The target is the anti-sigma 70 protein from Caudoviricetes: MSSTESTELCRDIVATASILIKFEMCHIMDSQSSFVEFLNAAGFRTVRGKEFSKMSFRKMWERLSPSEIKDILSEFDSRNFDILSTMVER

The starting antibody Fv, with heavy chain (HC) and light chain (LC) each numbered sequentially: VH: EVQLVESGGGLVQPGGSLRLSCAASGFDFDEYYIHWVRQAPGKGLEWVASIDPDFGDTSYADSVKGRFTISADTSKNTAYLQMNSLRAEDTAVYYCARSKTVFGFLGNPFDYWGQGTLVTVSS VL: DIQMTQSPSSLSASVGDRVTITCRASQSELSSLAWYQQKPGKAPKLLIYSATRLQSGVPSRFSGSRSGTDFTLTISSLQPEDFATYYCQQYYLLSPGVTFGQGTKVEIK

Folding the sequences together gives this model.
Amino acid sequence: MSSTESTELCRDIVATASILIKFEMCHIMDSQSSFVEFLNAAGFRTVRGKEFSKMSFRKMWERLSPSEIKDILSEFDSRNFDILSTMVER
Amino acid sequence: EVQLVESGGGLVQPGGSLRLSCAASGFDFDEYYIHWVRQAPGKGLEWVASIDPDFGDTSYADSVKGRFTISADTSKNTAYLQMNSLRAEDTAVYYCARSKTVFGFLGNPFDYWGQGTLVTVSS
Amino acid sequence: DIQMTQSPSSLSASVGDRVTITCRASQSELSSLAWYQQKPGKAPKLLIYSATRLQSGVPSRFSGSRSGTDFTLTISSLQPEDFATYYCQQYYLLSPGVTFGQGTKVEIK
Repeated sequence: MSSTESTELCRDIVATASILIKFEMCHIMDSQSSFVEFLNAAGFRTVRGKEFSKMSFRKMWERLSPSEIKDILSEFDSRNFDILSTMVER
Repeated sequence: EVQLVESGGGLVQPGGSLRLSCAASGFDFDEYYIHWVRQAPGKGLEWVASIDPDFGDTSYADSVKGRFTISADTSKNTAYLQMNSLRAEDTAVYYCARSKTVFGFLGNPFDYWGQGTLVTVSS
Repeated sequence: DIQMTQSPSSLSASVGDRVTITCRASQSELSSLAWYQQKPGKAPKLLIYSATRLQSGVPSRFSGSRSGTDFTLTISSLQPEDFATYYCQQYYLLSPGVTFGQGTKVEIK
């Protein structure tokens, strides 16, 4: 079961992606490496206070249940997450 | 310029083996899933297998499990499909394709496809 | 298992017609949908991703929509280069495994 702290970090990252989409800066999310570099430069850190690697970024998402992921994505309008997914049922 | 070039197709007898290659260029190979999708003559598209070259995770369609093995060599920017115990129903054009790995848990569309290579399994 | 039912299997239309193709999923939870165009002897080309988003370089006459488990590809004014076979593709959140629809062949009337 993911911690509340981990879930809230994931929400902040999804919100950041939404902002990048709104400002037509989607190229930052063209690869996992470029997105991770951006998050670190923007001051995001893991729940343990470390810089993200590609591995720690992937594992953070893998700890979430499908329902937790669905809840996070549903908080943001699908128009704001066009690159991420439309997996959230309407 | 993104390129995916399949090779290794040909004629093979039932029960035989064949190895397909998918040579990639123009993008960071280990940032994308690589997929094999096949299309039998006059038929639709059928997903076969996928690999994450960076982490080595693989997935297979039920129709090929135990007979086909997908692999990747990141030093050569090449994915492979080892096909063993081939059957007539494996006859198809085999495409390789890529998809992004931005969130490693989210599925993504196949945004670029190679030209395909024909595999014919016939007596 | 998640099943995709694509309809119609074929249709005939004239240049300028509005064309609608549908895919129905048995389940839509934790999955996404894309539309592809394939011309004879060529590889598929991505048209629409995330059910409604137009891929770069694709003409604006193509659009996608979703209502529950029903997904629709619309060509607002069919052009000569649009005669092709169209496939929907559902892919799953936690796996690269995918399911393709059976295809819809769009032919000139």

All structures and binding effects described here are computed predictions rather than measurements.

What happens when the starting design takes HC F103R, HC F105L and LC L93W?

Prediction: Binding is impaired, so the start remains the incumbent, the best design so far. CDR-H3 trades two aromatic rings for a charged side chain and an aliphatic one, while CDR-L3 gains bulk. Neither design has a reliable pose, so contacts cannot explain the result.

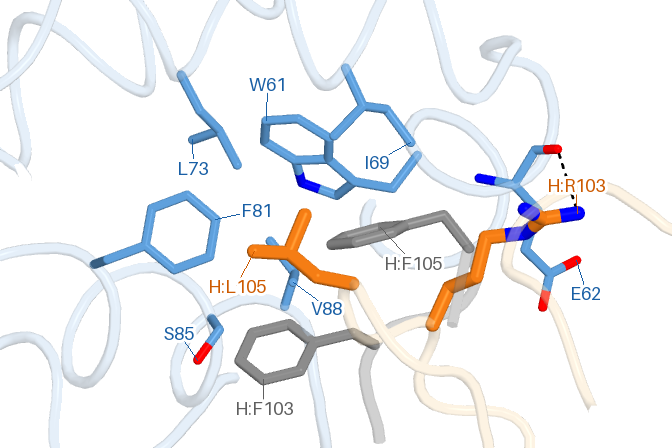
HC F103R and F105L, old side chains in gray and new in orange, with target residues including Trp61, Ile69 and Leu73 in blue. The close-ups each come from a single predicted structure, whose polar contacts are dashed; the discussion ignores those that don't recur across predictions.

How about HC F103Y with LC L30I and R53F?

Prediction: This variant is expected to impair binding. It adds a hydroxyl, rebranches a leucine and removes a positive charge, but its placement on the target is uncertain.

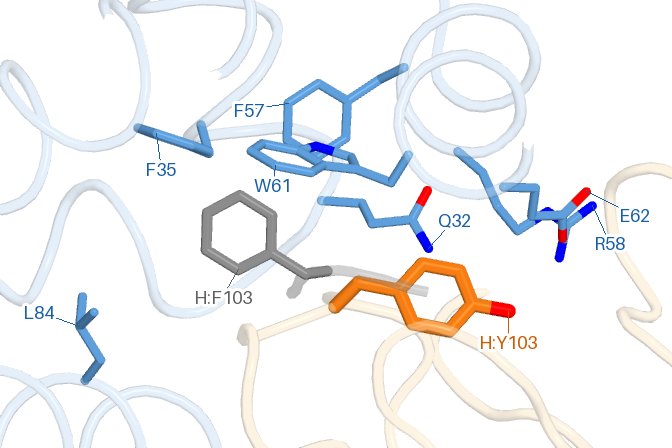
HC F103Y with target Phe35, Phe57 and Trp61.

What do HC E31H, K100S and F103K do together?

Prediction: They are predicted to impair binding. CDR-H1 loses an acid, and CDR-H3 loses a ring as its lysine changes position. No dependable structure shows which matters.

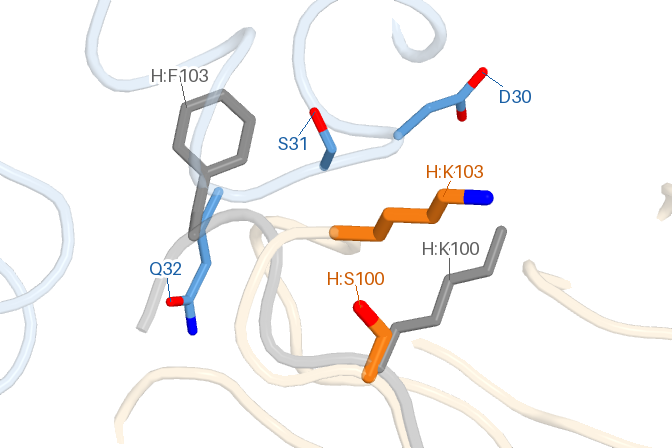
HC F103K and K100S with target Asp30, Ser31 and Gln32.

How do HC Y33L, HC F103H and LC S32R fare?

Prediction: Modelled binding suffers, with the pose still unresolved. Every variant so far replaces HC Phe103, which suggests that its ring is useful, though none changes it alone.

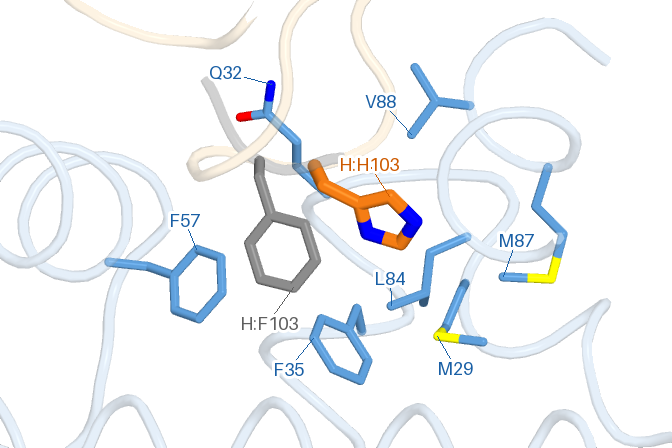
HC F103H with target Met29, Phe35 and Phe57.

What if HC F103V is paired with HC G104S?

Prediction: The pair impairs computed binding. Valine is hydrophobic but smaller than phenylalanine, and serine allows less backbone freedom than glycine. Without trustworthy contacts, either could be responsible.

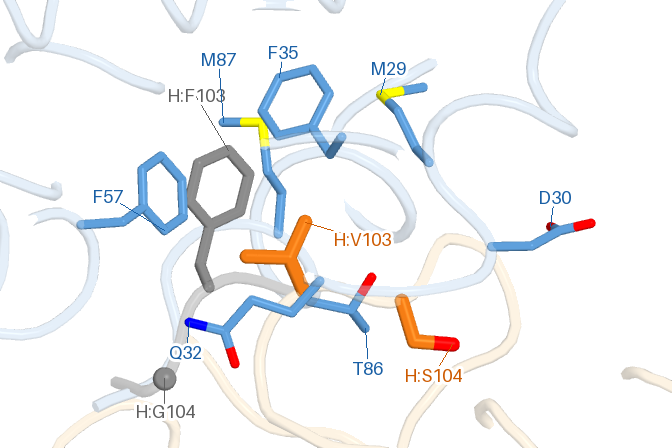
HC F103V and G104S with target Met29, Gln32 and Phe35.

What comes of rewriting CDR-H1 with HC D30S, E31H and Y32G?

Prediction: Binding is computed to weaken. The loop gives up two acids and an aromatic ring, whose partners on the target cannot be assigned.

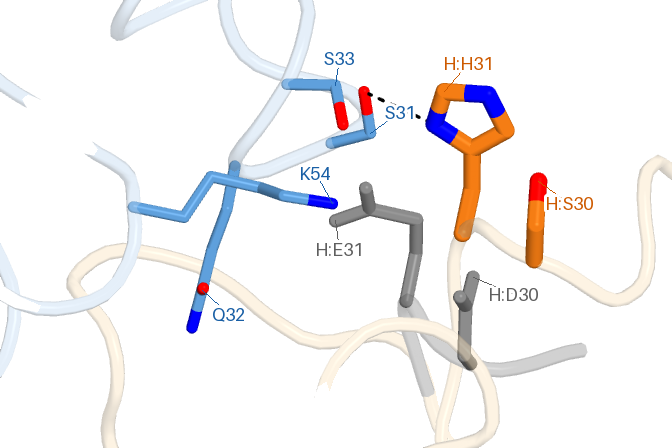
HC E31H and D30S with target Ser31, Ser33 and Lys54.

And HC Y32E together with HC F105N?

Prediction: These substitutions are expected to impair binding. Both turn aromatic side chains into smaller, more polar ones, but the modelled complex is too uncertain to supply a reason.

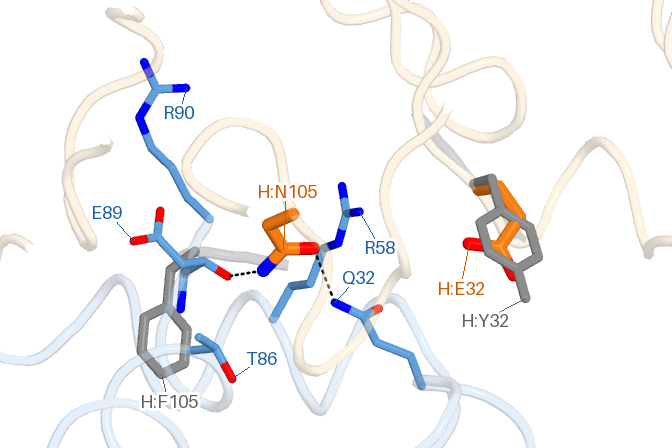
HC F105N and Y32E with target Gln32, Arg58 and Glu89.

Where do HC D52K, LC S28N and LC L30F lead?

Prediction: Modelled binding stays about the same, despite a charge reversal in CDR-H2 and a new ring in CDR-L1. No clear pose emerges, and the substitutions are not kept.

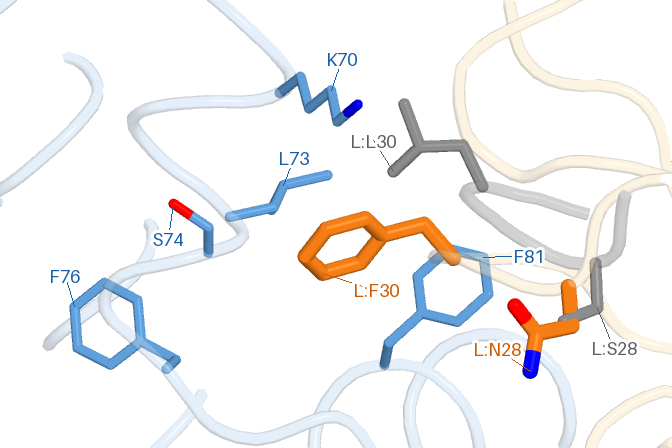
LC L30F and S28N with target Lys70, Leu73 and Ser74.

What follows from HC F105Y with LC L30K and Y92P?

Prediction: The combination is computed to impair binding. Two hydrophobic positions become more polar, and a rigid proline replaces a ring in CDR-L3. The structures are too doubtful to point to a cause.

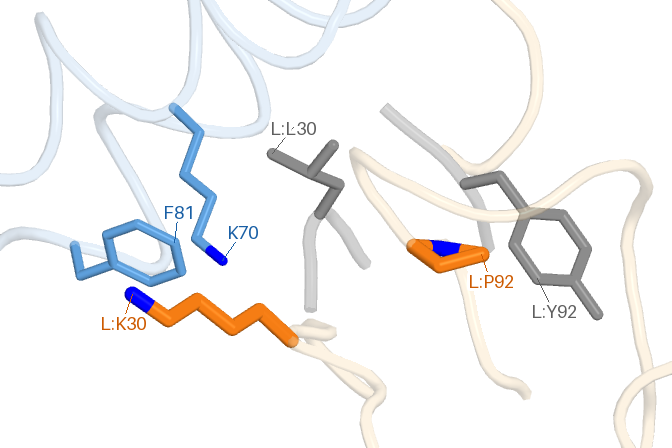
LC L30K and Y92P with target Lys70 and Phe81.

What is the effect of HC D57I plus LC L30Y?

Prediction: Expected binding is essentially unchanged. Removing an acid and adding a ring leaves the pose unsettled, and the starting design is still the incumbent.

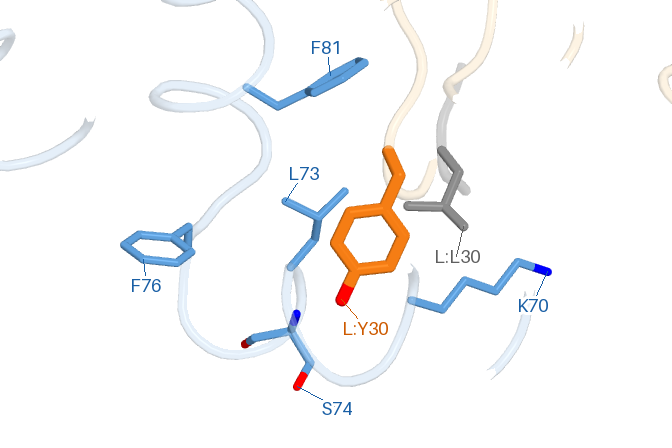
LC L30Y with target Lys70, Leu73 and Phe76.

How does the design respond to HC G104Y with LC S32E and T52S?

Prediction: This variant is predicted to improve binding and becomes the incumbent, carrying all three substitutions forward. The pose is now clear enough to read. Where glycine offers no side chain, HC Tyr104 lays a ring against target Arg58, Trp61 and Glu62, on one face of a helix. Tyrosine suits such a surface, since it can rest against both an aromatic neighbor and the carbon stems of charged residues. LC Glu32 only grazes target Phe81, Asp82 and Ser85, and LC Ser52 makes no lasting contact. The tyrosine is a plausible contributor, but its effect is not isolated.

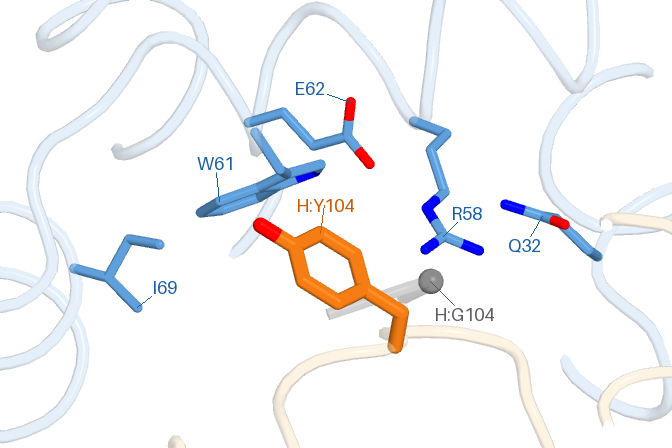
HC G104Y with target Arg58, Trp61 and Glu62.

What happens with HC T101I and LC V98T on top of that?

Prediction: Computed binding improves greatly, and both substitutions join the incumbent. HC Thr101 has no consistent partner on the target, whereas HC Ile101 forms a hydrogen bond from its backbone to that of target Gln32. Because this bond uses no side-chain atoms, any help from isoleucine may come through the way CDR-H3 sits. LC position 98 makes no regular target contact as either valine or threonine, so the contacts only partly explain so large a gain.

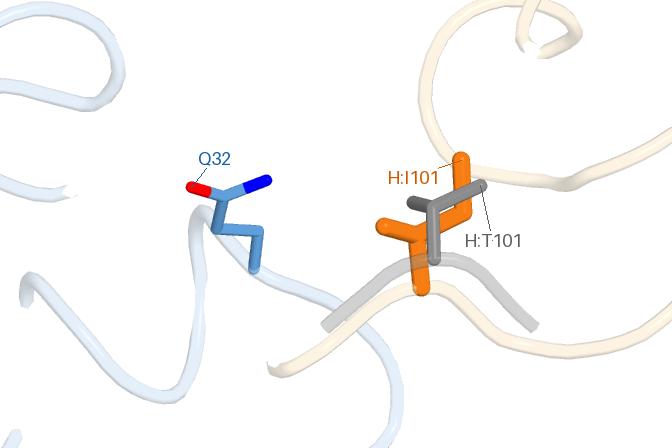
HC T101I with target Gln32.

What about HC F103L combined with LC L30R?

Prediction: The pair is expected to impair binding and is dropped. HC Phe103 sits among target Ile13, Phe35, Phe57 and Trp61, and the smaller leucine keeps only the last two, which suggests that it underfills this hydrophobic pocket. LC Leu30 rests against target Lys70, while arginine just brushes target Phe81 and Asp82, perhaps repelled by the lysine. Elsewhere, LC Leu94 loses target Ile69, and HC Asp57 ends up near the similarly charged target Glu62.

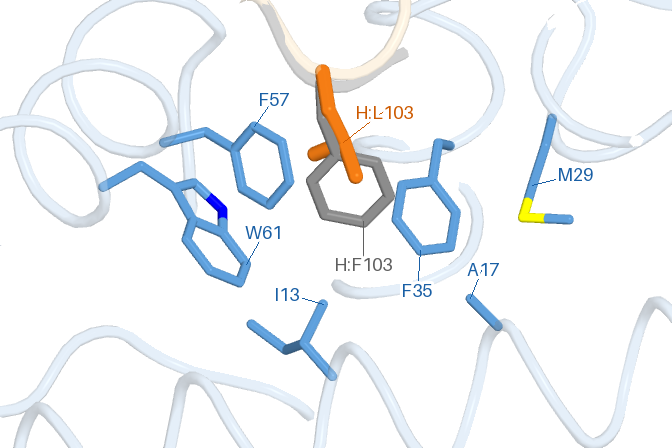
HC F103L with target Ile13, Phe35, Phe57 and Trp61.

How do HC V102P, HC Y104F and LC L94Y play out?

Prediction: Modelled binding is severely impaired, and the incumbent stands. The pose moves. HC Pro102 makes a backbone hydrogen bond to target Gln32 but gives up valine's contacts with target Met29 and Phe35. The ring at HC 104, now without its hydroxyl, leaves target Arg58 and Glu62 for the pocket around target Phe35, Phe57 and Trp61, which HC Phe103 occupies in the incumbent. LC Tyr94 hardly reaches target Ile69, where leucine covers both Ile69 and Lys70. HC Glu31 also loses its hydrogen bonds to target Ser33, and HC Asp57 its salt bridge to target Arg58. The new packing apparently cannot repay these losses.

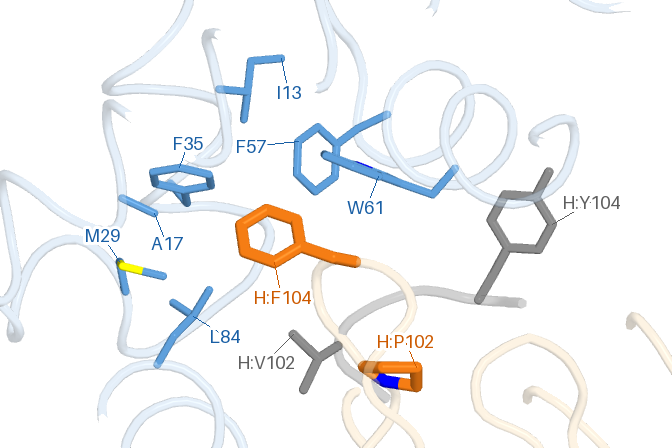
HC Y104F and V102P with target Met29, Phe35, Phe57 and Trp61.

What is the result of HC F55W, HC F105V and LC R53N?

Prediction: They are predicted to impair binding greatly, and none is kept. In the incumbent, HC Phe55 lies against target Lys54, Met55 and Arg58, HC Phe105 meets target Trp61, Ile69 and Leu73, and LC Arg53 has no fixed partner. The variant can no longer be placed reliably. Tryptophan may be too bulky for the first site, or valine too short to span the second.

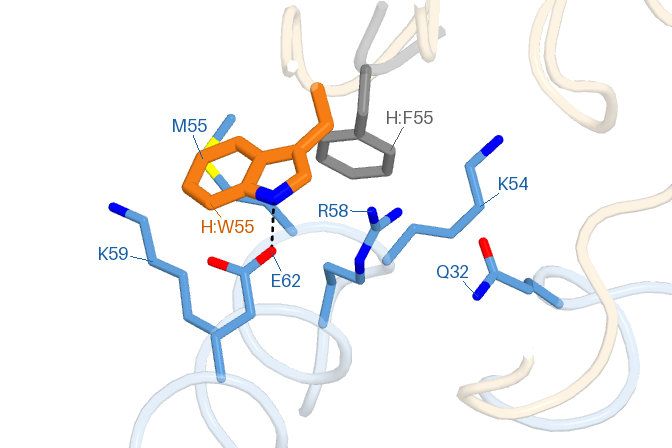
HC F55W with target Lys54, Met55 and Arg58.

Where do HC D30H, F103W and F105P take the design?

Prediction: Expected binding is strongly impaired, leaving the incumbent in place. In a shifted pose, HC Trp103 contacts target Ala17, Met29 and Phe35 but loses Ile13, Phe57 and Trp61. HC Pro105 retains only target Trp61, plausibly because it lacks the reach of phenylalanine and constrains the loop. HC position 30 skims target Lys54 either way, but neighboring HC Glu31 loses its salt bridge to that lysine, its contact with target Ser31 and its hydrogen bond to the backbone of target Ser33. New contacts with target Gln32 seem not to compensate.

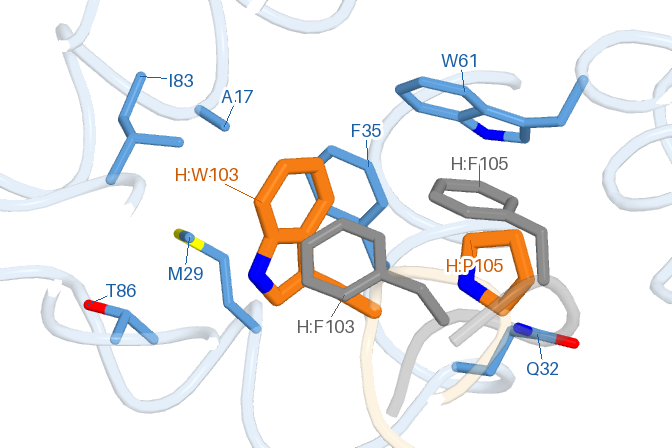
HC F103W and F105P with target Ala17, Met29, Phe35 and Trp61.

What do LC E29I, L30F and L93I do?

Prediction: The trio improves computed binding, giving a new incumbent. LC Leu30 touches only target Lys70, while LC Phe30 extends along the helix to target Leu73, Ser74 and Asp77 as well. LC Ile93 gains a light touch on target Ile69 and Leu73, and LC position 29 still has no lasting contact. The pose adjusts, with HC Val102 and Tyr104 gaining hydrogen bonds to target Gln32, although HC Asp52 loses a salt bridge to target Arg58. The broader coverage of the ring may help, but L30F also appears in an earlier variant with no net effect, so any benefit probably depends on the surrounding sequence.

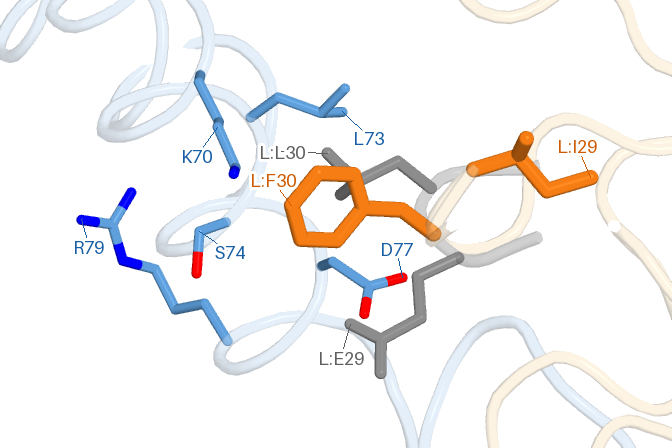
LC L30F and E29I with target Lys70, Leu73, Ser74 and Asp77.

What if CDR-H3 takes HC V102L and Y104L?

Prediction: This variant is expected to impair binding sharply and is set aside. The pose changes, and HC Leu102 keeps target Met29 but lacks valine's contact with target Ser31 and the backbone hydrogen bond to target Gln32. HC Leu104 meets only target Trp61 and Glu62, whereas tyrosine spans target Gln32, Phe57, Arg58 and Trp61 and hydrogen-bonds to the glutamine. HC Asp57 also loses its salt bridge to target Arg58, though HC Asp52 regains one. Hydrophobic character alone seems insufficient for this stretch of the loop.

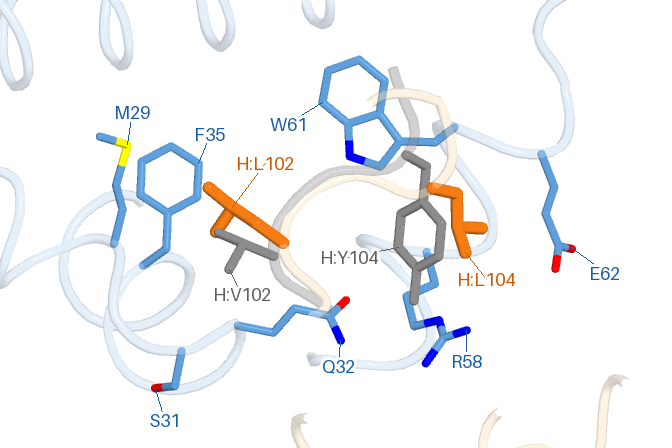
HC V102L and Y104L with target Met29, Gln32, Arg58 and Trp61.

The best design overall, predicted to bind far better than the start and with a confidently modelled interface, carries HC T101I and G104Y with LC E29I, L30F, S32E, T52S, L93I and V98T: VH: EVQLVESGGGLVQPGGSLRLSCAASGFDFDEYYIHWVRQAPGKGLEWVASIDPDFGDTSYADSVKGRFTISADTSKNTAYLQMNSLRAEDTAVYYCARSKIVFYFLGNPFDYWGQGTLVTVSS VL: DIQMTQSPSSLSASVGDRVTITCRASQSIFSELAWYQQKPGKAPKLLIYSASRLQSGVPSRFSGSRSGTDFTLTISSLQPEDFATYYCQQYYILSPGTTFGQGTKVEIK

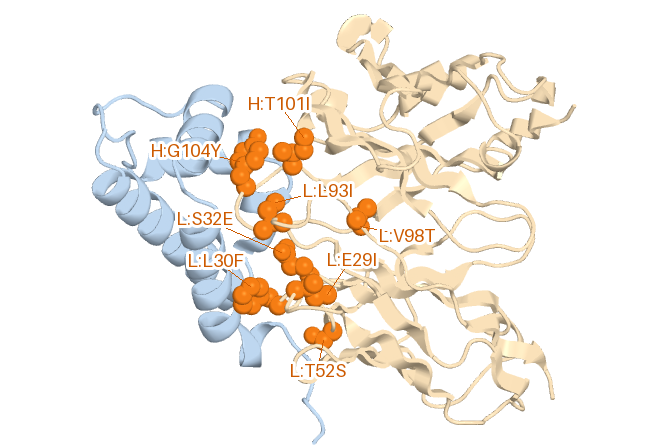
The final complex, target in pale blue and binder in pale orange, with side chains that differ from the start as orange spheres.

For this target, the predictions favor three consecutive aromatic residues in CDR-H3. HC Phe103 meets target Ala17, Met29 and Phe35, HC Tyr104 links target Gln32 with Arg58 and Trp61, and HC Phe105 lies among target Val14, Trp61, Ile69, Ile72, Leu73 and Phe76. Isoleucine and valine at HC 101 and 102 lead into these rings. Nearby, HC Phe55 covers target Lys54, Met55 and Arg58, while the largely hydrophobic LC Phe30, Tyr92 and Leu94 line the target helix from Pro66 to Asp77.

Around this core, the modelled interface pairs opposite charges: HC Glu31 and Asp54 with target Lys54, HC Asp57 with target Arg58, HC Lys100 with target Asp30, and LC framework Arg66 with target Asp77. The predictions disfavor variants that replace any of the three central rings, even with another aromatic residue, as well as those that alter HC Val102 or remove the acid at HC 31. Since every variant combines substitutions, these preferences are inferences from recurring patterns and the final contacts.